Designing a minibinder against an SLH domain-containing protein

The target, an SLH domain-containing protein from Paenibacillus foliorum (possibly one domain of it): MVGSGTYVVLEYSKSYADVPPGNWAYEALQVLAAKHVAEGVTSDTFTPNEPVTRAEFTALLFRAFEFAPSKEAVGFLDVASDAWYKEPVGAASSIGLIQGVEQGRFAPNEPVTREQMAVLLVRAWERKVALIEPGKGNPFKDSVNIANWAADAVSKARSAGLISGKDGDRFDPKSVATRAESVQAIFNALFK

The starting binder, 64 residues long: MARLRKGRVYLVVELTDDGELREVSILFVTDKGVIEYDPKGSVRVFDFDDPNARVEIERRFRLR

The two are predicted to dock like this:
Amino acid sequence: MVGSGTYVVLEYSKSYADVPPGNWAYEALQVLAAKHVAEGVTSDTFTPNEPVTRAEFTALLFRAFEFAPSKEAVGFLDVASDAWYKEPVGAASSIGLIQGVEQGRFAPNEPVTREQMAVLLVRAWERKVALIEPGKGNPFKDSVNIANWAADAVSKARSAGLISGKDGDRFDPKSVATRAESVQAIFNALFK
Amino acid sequence: MARLRKGRVYLVVELTDDGELREVSILFVTDKGVIEYDPKGSVRVFDFDDPNARVEIERRFRLR
């Protein structure tokens, strides 16, 4: 019976008022929302310019790369048993995608910087898909500002087209990533 | 290519002979064509100016 089925094409009708069709992140958001990877803050708002938090980005990676749920207890002191992000955090921790911060904490509500986003995204990719070949291009103009622990991941994110630079050939590693930037980066990873 | 509208996302779902529903791909419609994103990360582009692409769109997404 392979190939004898009927195909149905259904329009994905959910939309976010604050990310209209002209927005640079519209395609990525709509495709990832239809994949059940991206979620809005409410039924009609996404808040594209707000910082993405560690919990949110971990959950995006969990859904995008389809990590298996972990049955082990989550060992972070600041992750409540009823936290919405408990399952994504547990899964990511069990495969070494994320590490805590000091003293057994995860810091779920802290924003993610652009260089941290690059490290996490490249880790997720290399664990689920394939190692990324090192880039051959010149460094970003602000590469001296990229932490040593992030430099390899930022280079890979550039060469694989996962995260774009800013104006003036800068990466801007210490600024917080926005929710729209995180969705675009994950979209690029899944479909680039 | 009748019912696909610019700027819209579509879910392509297969109804198998066994009566099961299976998500096959996601379509994003541009003014130049249709971009298909499959679950394994492949991307196919169907340019409206390419007659072969038009035939393929109709064959794969016939419906309603």
């Amino acid at each position: 019976m392979v190939g004898s089925g009927t195909y149905v094409v259904l329009e994905y009708s959910k939309s976010y008022a604050d990310v209209p069709p002209g927005n640079w992140a519209y395609e990525a958001l709509q495709v990832l929302a239809a994949k059940h990877v991206a979620e809005g803050v409410t039924s009609d708002t996404f808040t594209p310019n707000e910082p993405v938090t560690r919990a949110e980005f971990t959950a995006l990676l969990f859904r995008a790369f389809e990590f298996a749920p972990s049955k082990e207890a989550v060992g972070f002191l600041d992750v409540a048993s009823d936290a919405w992000y408990k399952e994504p955090v547990g899964a990511a921790s069990s495969i070494g995608l994320i590490q805590g911060v000091e003293q057994g904490r995860f810091a779920p509500n802290e924003p993610v910087t652009r260089e941290q986003m690059a490290v996490l995204l490249v880790r997720a990719w290399e664990r689920k898909v394939a190692l990324i070949e090192p880039g051959k291009g010149n460094p970003f103009k602000d590469s001296v500002n990229i932490a040593n622990w992030a430099a390899d991941a930022v280079s890979k994110a550039r060469s694989a087209g996962l995260i774009s630079g800013k104006d003036g050939d800068r990466f801007d590693p210490k600024s917080v990533a926005t929710r729209a930037e995180s969705v675009q980066a994950i979209f690029n990873a899944l479909f680039k | 290519m009748a019912r696909l509208r610019k700027g819209r996302v579509y879910l392509v779902v297969e109804l198998t002979d066994d009566g099961e529903l299976r998500e096959v791909s996601i379509l994003f419609v541009t003014d130049k064509g249709v971009i298909e994103y499959d679950p394994k990360g492949s991307v196919r582009v169907f340019d409206f100016d390419d007659p072969n692409a038009r035939v393929e769109i109709e064959r794969r997404f016939r419906l309603r």

The target site has an exposed strand running from Tyr7 to Glu11, flanked by loop residues including Thr6 and Tyr12. Beside it lies a helical surface formed by Tyr26, Glu27, Gln30, Val31, Ala34, Lys35, Phe187 and Phe191. The binder's first strand pairs with the target's strand, while its second and third strands cover the helical surface.

All structures and binding outcomes here are computer predictions, not measurements. Swaps always name binder residues, and each design is compared with the working design, the best one so far.

1. Problem: Binder Pro39 sits in a loop and only grazes target Lys35. Would Pro39Asn tighten or loosen the predicted grip? Solution: Tighten it. Asn39 also just brushes Lys35, so contacts do not explain the gain, though a more flexible, polar loop may suit this spot. The swap is carried forward.

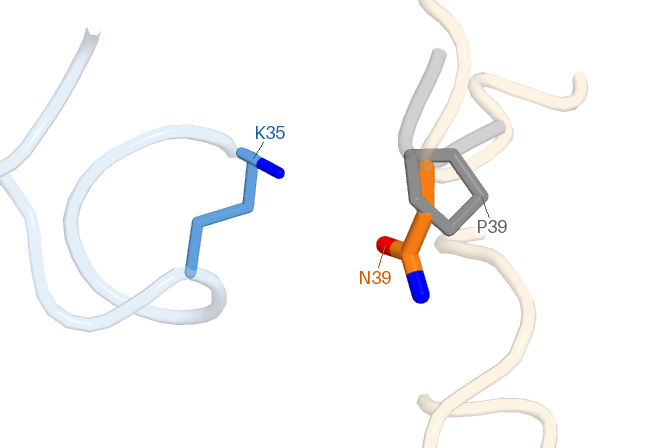
Pro39Asn beside target Lys35, with the old side chain gray, the new one orange and target residues blue, as in all close-ups. Here and below, any dashes link polar atoms that lie close in one sampled model; the text counts only contacts that most of the models share.

2. Problem: In the binder's first strand, Leu11 and Val13 form backbone hydrogen bonds with target Leu10 and Val8, respectively, and Leu11 rests against target Ala34. Rank Leu11Ile/Val13Leu against the working design. Solution: The variant is predicted to bind more strongly. The backbone pairing holds, Ile11 adds contact with target Tyr12, and Leu13 reaches target Leu10. Binder Glu23 also gains a salt bridge to target Lys35. Fuller hydrophobic packing probably helps, although neither swap can be credited alone. Both are kept.

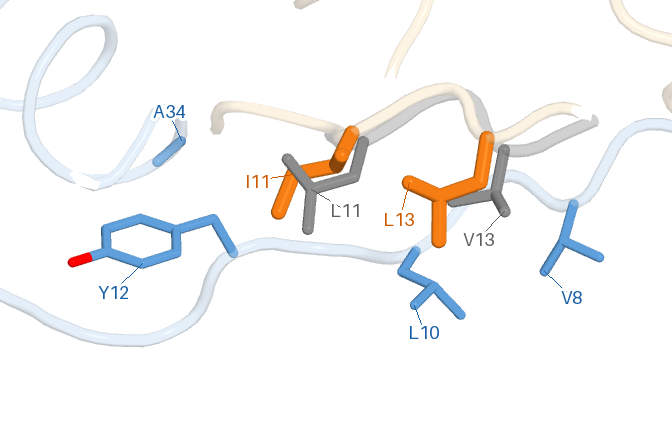
Leu11Ile/Val13Leu with target Val8, Leu10, Tyr12 and Ala34.

3. Problem: In the first strand, binder Val9 pairs with target Tyr12 and touches it and Gln30, while binder Tyr10 lies across target Val9, Leu10 and Glu11. Second-strand Glu23 bridges to target Lys35. Any binding penalty from Val9Ala/Tyr10Arg/Glu23Pro? Solution: Yes, a large predicted penalty. Ala9 keeps the backbone pairing but loses its packing against Tyr12, Arg10 touches the same residues as before, and Pro23 gives up the salt bridge. Losing an aromatic cover and putting proline in a strand are both plausible causes. None of the swaps is kept.

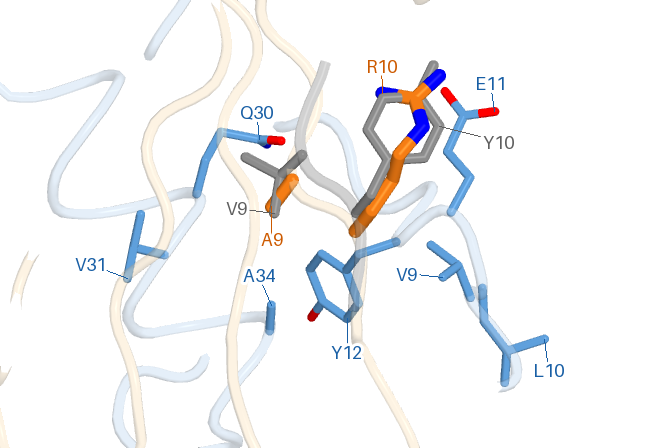
Val9Ala/Tyr10Arg with target Val9, Leu10, Glu11, Tyr12, Gln30, Val31 and Ala34.

4. Problem: The binder's loop residue Arg5 and strand residue Glu23 form salt bridges with target Glu11 and Lys35. Its helix residue Phe61 skims target Val9. Identify the impact of Arg5Ser/Glu23Gln/Phe61Tyr. Solution: Predicted binding strength decreases. Tyr61 settles against target Tyr7, but both salt bridges disappear with the charges. Their combined loss may outweigh the new aromatic contact. The working design stands.

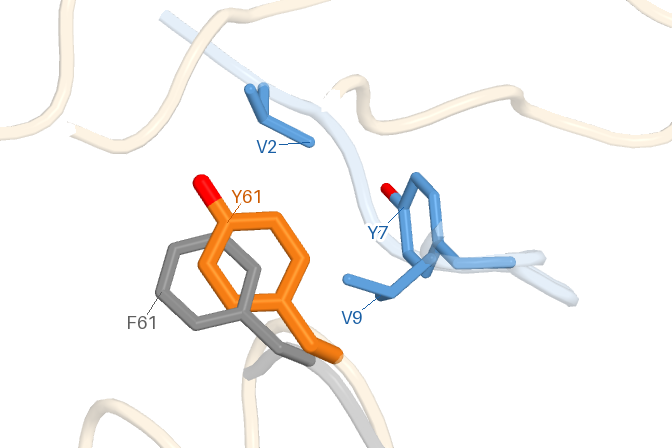
Phe61Tyr with target Val2, Tyr7 and Val9.

5. Problem: Binder Ile11 touches target Tyr12 and Ala34, and binder Glu14 lies against target Tyr7. Third-strand Tyr37 hydrogen-bonds to target Glu27 and contacts Val31, Phe187 and Phe191. If Ile11Val/Glu14Gln/Tyr37His were the only difference, would binding remain the same? Solution: No, it is expected to decrease. Val11 loses Ala34, while Gln14 stays on Tyr7. His37 hydrogen-bonds to target Lys35 and the Leu190 backbone and still touches Phe191, but leaves Glu27, Val31 and Phe187. A smaller, more polar ring probably fills this hydrophobic patch less well, though the other swaps may contribute. All are dropped.

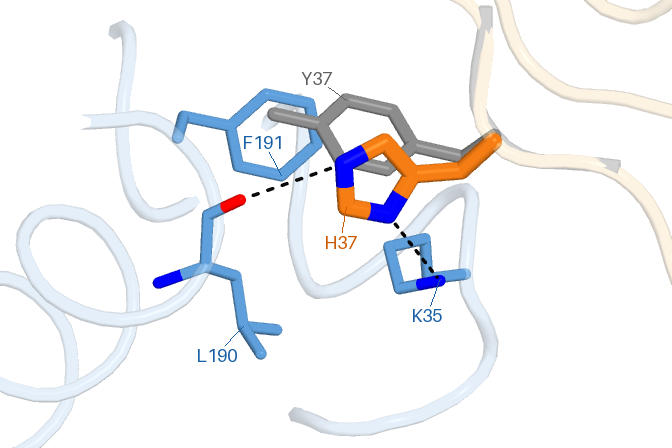
Tyr37His with target Lys35, Leu190 and Phe191, the old binder laid onto the new pose.

6. Problem: Binder Thr30, in the second strand, has no lasting contact with the target. Is binding gained or reduced with Thr30Arg? Solution: Neither; the prediction is about unchanged. Arg30 forms a salt bridge with target Glu27, and binder Phe28 now touches target Val31. An exposed charge pair may barely repay the cost of displacing water. The working design keeps Thr30.

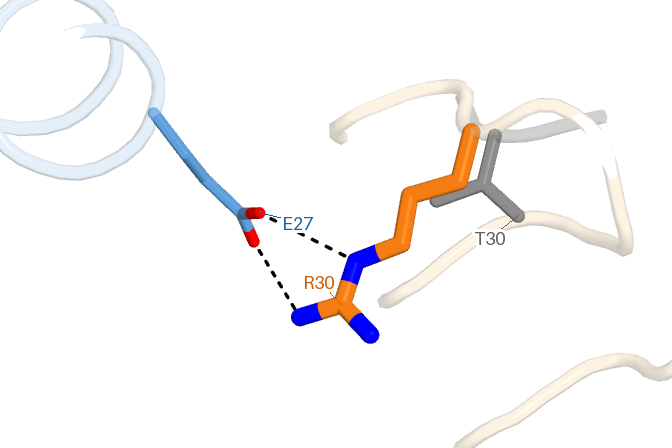
Thr30Arg with target Glu27.

7. Problem: Binder Val9 contacts target Tyr12 and Gln30, Thr30 has no steady partner, and helix residue Arg60 grazes target Tyr7. Would Val9Ala/Thr30Arg/Arg60Lys tighten or loosen the grip? Solution: Tighten it, by prediction. Ala9 retains the backbone bond to Tyr12 and the Gln30 contact, Arg30 bridges to target Glu27, and Lys60 still only grazes Tyr7. Binder Phe28 gains target Gln30 and Val31, while Ile11 loses its side-chain contacts and Glu23 trades target Lys35 for His36. A smaller residue 9 may let Phe28 settle closer, which would point to the other swaps as the trouble in design 3. Ala9 is not tested alone, however. All three swaps are carried forward.

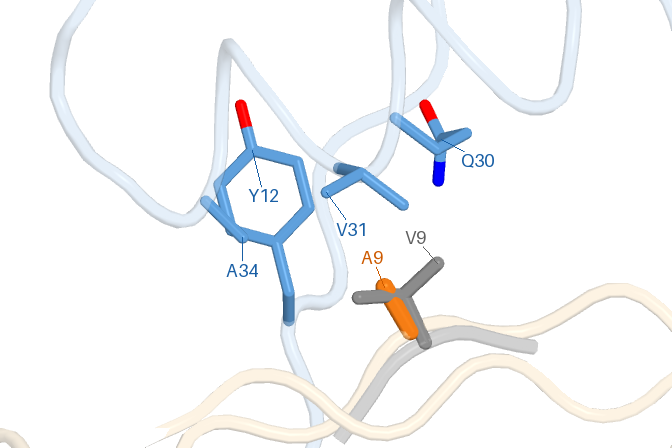
Val9Ala with target Tyr12, Gln30, Val31 and Ala34.

8. Problem: Binder Thr16, at the end of the first strand, makes no steady target contact. Rank Thr16Asp against the working design. Solution: They look equivalent in the prediction. Asp16 finds no partner either, so the added charge probably has little to act on. Thr16 stays.

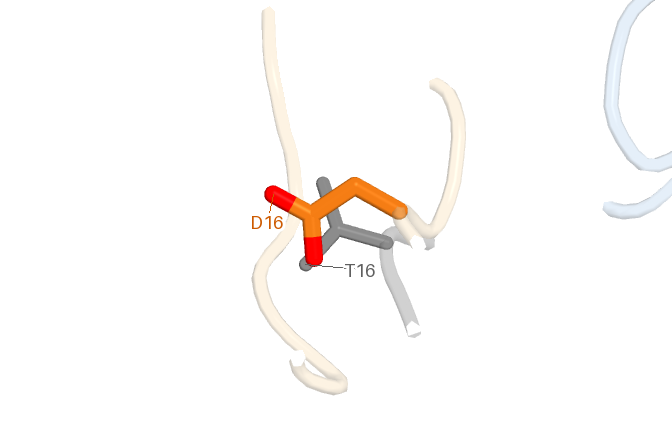
Thr16Asp, with no target residue close enough to draw.

9. Problem: Binder Ser25, in the second strand, has no regular target contact, and third-strand Asp38 only brushes target Phe191. Any binding penalty from Ser25Ala/Asp38Arg? Solution: None is predicted, and no bonus either. Ala25 remains out of contact and Arg38 remains marginal, which likely explains why even a charge reversal matters little. Neither swap is adopted.

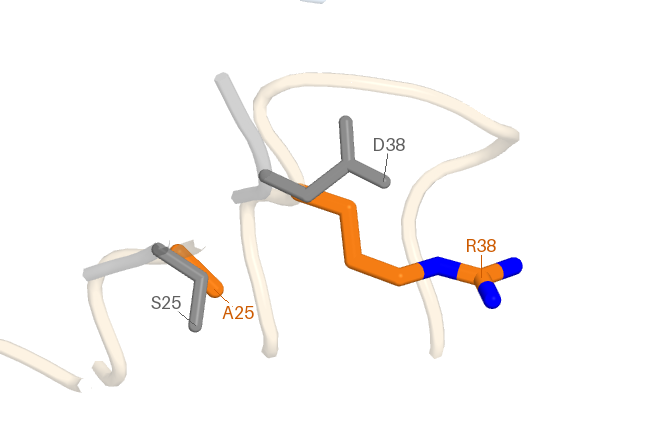
Ser25Ala/Asp38Arg, with no target residue near enough to show.

10. Problem: Binder Asp17 lies in a loop with no steady target partner. Identify the impact of Asp17Glu. Solution: Predicted binding strength is essentially unaffected. The longer acid still does not engage the target. Binder Glu23 switches from target His36 back to Lys35, as it does in design 9, with no evident benefit. The working design is unchanged.

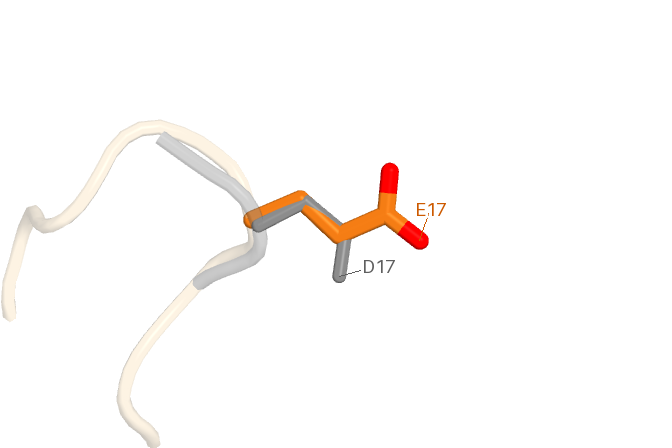
Asp17Glu, with no target residue within drawing range.

11. Problem: Binder Gly7, in the first strand, hydrogen-bonds through its backbone to target Tyr26. Binder Glu14 touches target Tyr7, and Phe61 now touches target Tyr7 and Val9. If Gly7Tyr/Glu14Ile/Phe61Trp were the only difference, would binding remain the same? Solution: No, it is predicted to fall sharply. The binder cannot be placed reliably, so its new contacts are unknown. A ring in place of glycine, or a bulkier ring at 61, may crowd the interface, but the cause is unresolved. The swaps are discarded.

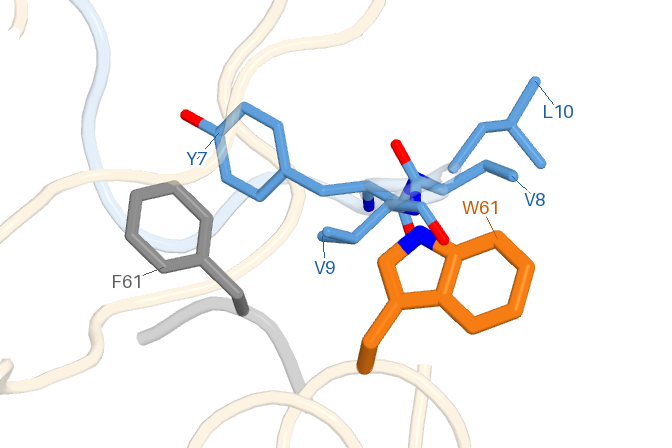
Phe61Trp with target Tyr7, Val8, Val9 and Leu10, the variant laid onto the earlier design's pose.

12. Problem: Binder Ala9 pairs with target Tyr12 and touches Gln30. Further along the strand, Leu15 pairs with and leans on target Thr6. Is binding gained or reduced with Ala9Val/Leu15Met? Solution: Reduced, in the prediction. Val9 regains packing against Tyr12, but binder Phe28 loses Gln30. Met15 keeps its backbone bond while its side chain moves from Thr6 to target Met1. This fits the idea that a small residue 9 leaves room for Phe28, though Met15 could also be responsible. Ala9 and Leu15 remain.

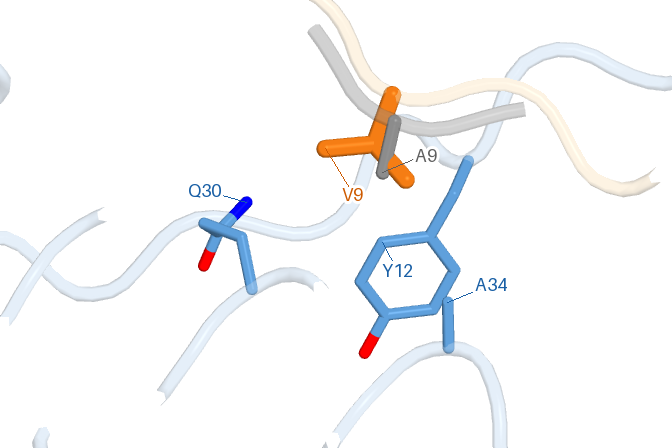
Ala9Val with target Tyr12, Gln30 and Ala34.

13. Problem: Binder Phe28, in the second strand, sits against target Tyr26, Glu27, Gln30 and Val31. Would Phe28Asn tighten or loosen the grip? Solution: It is predicted to loosen it greatly. Asn28 hydrogen-bonds to Glu27 and Gln30 but no longer covers Tyr26 or Val31, and binder Gly7 loses its bond to Tyr26. This lone swap suggests that the ring's broad nonpolar contact is worth much more than the new hydrogen bonds. Phe28 is retained.

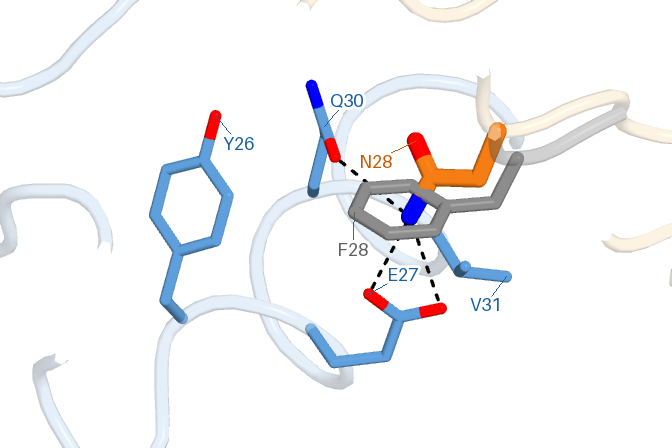
Phe28Asn with target Tyr26, Glu27, Gln30 and Val31.

14. Problem: Binder Asp38 grazes target Phe191, while fourth-strand Asp47 and helix residue Ile57 have no steady target contacts. Rank Asp38Arg/Asp47Arg/Ile57Leu against the working design. Solution: The variant appears stronger in the prediction. The new side chains engage the target no more than the old ones, so their contacts offer no explanation. Elsewhere, binder Ile11 regains target Ala34, Tyr37 adds packing against Glu27, and Glu23 returns to Lys35. Altered overall charge or internal packing may be at work, although Arg38 brings no gain in design 9. All three swaps are carried forward.

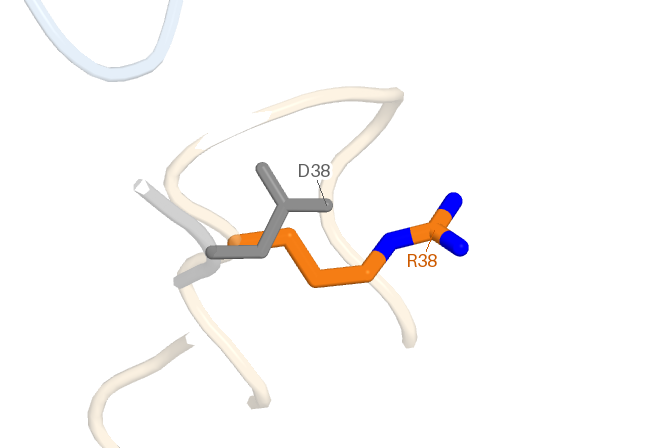
Asp38Arg, with no target residue close enough to appear.

15. Problem: Binder Ile26, in the second strand, contacts target Val31, Ala34 and Lys35. Loop residue Ala2 and helix residue Val55 have no steady target partners. Any binding penalty from Ala2Val/Ile26Val/Val55Glu? Solution: Yes, a heavy predicted penalty. Val26 retains only Lys35, and Val2 and Glu55 find no partners. The binder shifts, and its Lys60 and Phe61 leave target Tyr7. The shorter residue 26 probably underfills the helical surface, though a charge at 55 could also disturb the binder's own helix packing. The swaps are not kept.

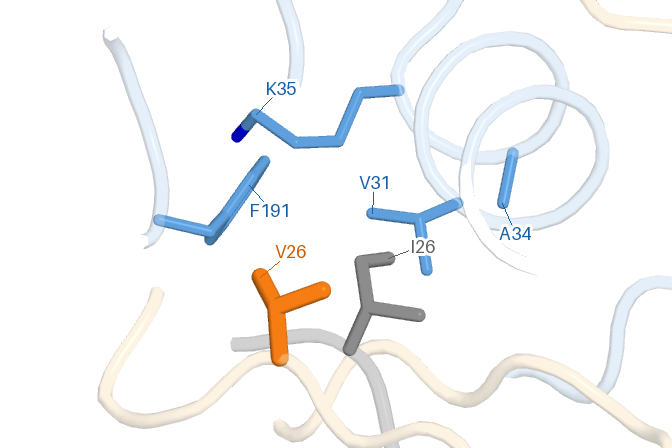
Ile26Val with target Val31, Ala34, Lys35 and Phe191.

Design 14 is the best overall, with a confidently modelled interface and far better predicted binding than the start. It carries Val9Ala/Leu11Ile/Val13Leu/Thr30Arg/Asp38Arg/Pro39Asn/Asp47Arg/Ile57Leu/Arg60Lys.

Its sequence: MARLRKGRAYIVLELTDDGELREVSILFVRDKGVIEYRNKGSVRVFRFDDPNARVELERKFRLR

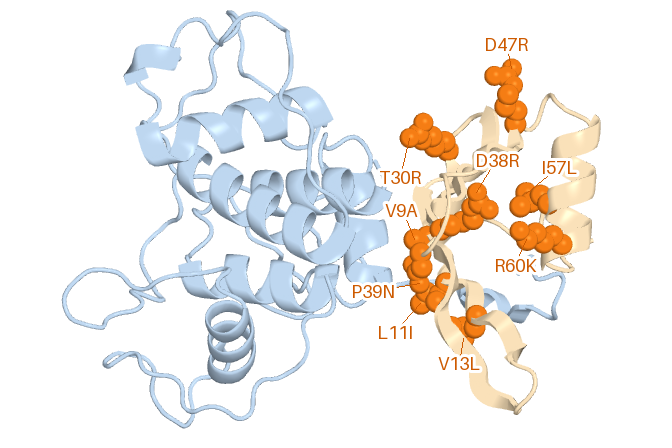
The whole final complex, with the target pale blue, the binder pale orange and side chains that differ from the start as orange spheres.

For this target, the predictions favor a binder strand whose positions 9, 11, 13 and 15 pair with the backbone of target Tyr12, Leu10, Val8 and Thr6. The preferred side chains are a small alanine at 9, an aromatic tyrosine at 10, and hydrophobic isoleucine or leucine at 11, 13 and 15, with glycine retained at 7. On the target's helical surface they favor nonpolar bulk: most clearly binder Phe28, and probably Ile26 and Tyr37. Binder Phe61 covers target Tyr7 and Val9. These preferences, apart from Phe28, rest on grouped swaps.

Around the rim, the predictions favor asparagine over proline at binder position 39, which ends up hydrogen-bonded to target Lys35. The best design also sets binder Arg5 and Arg8 against target Glu11, Glu23 against Lys35 and Arg30 against Glu27, although an added salt bridge alone need not help. The predictions argue against trading the large hydrophobic contacts for smaller or polar ones, stripping several rim charges at once, and probably against adding proline to a strand or bulk at positions 7 and 61.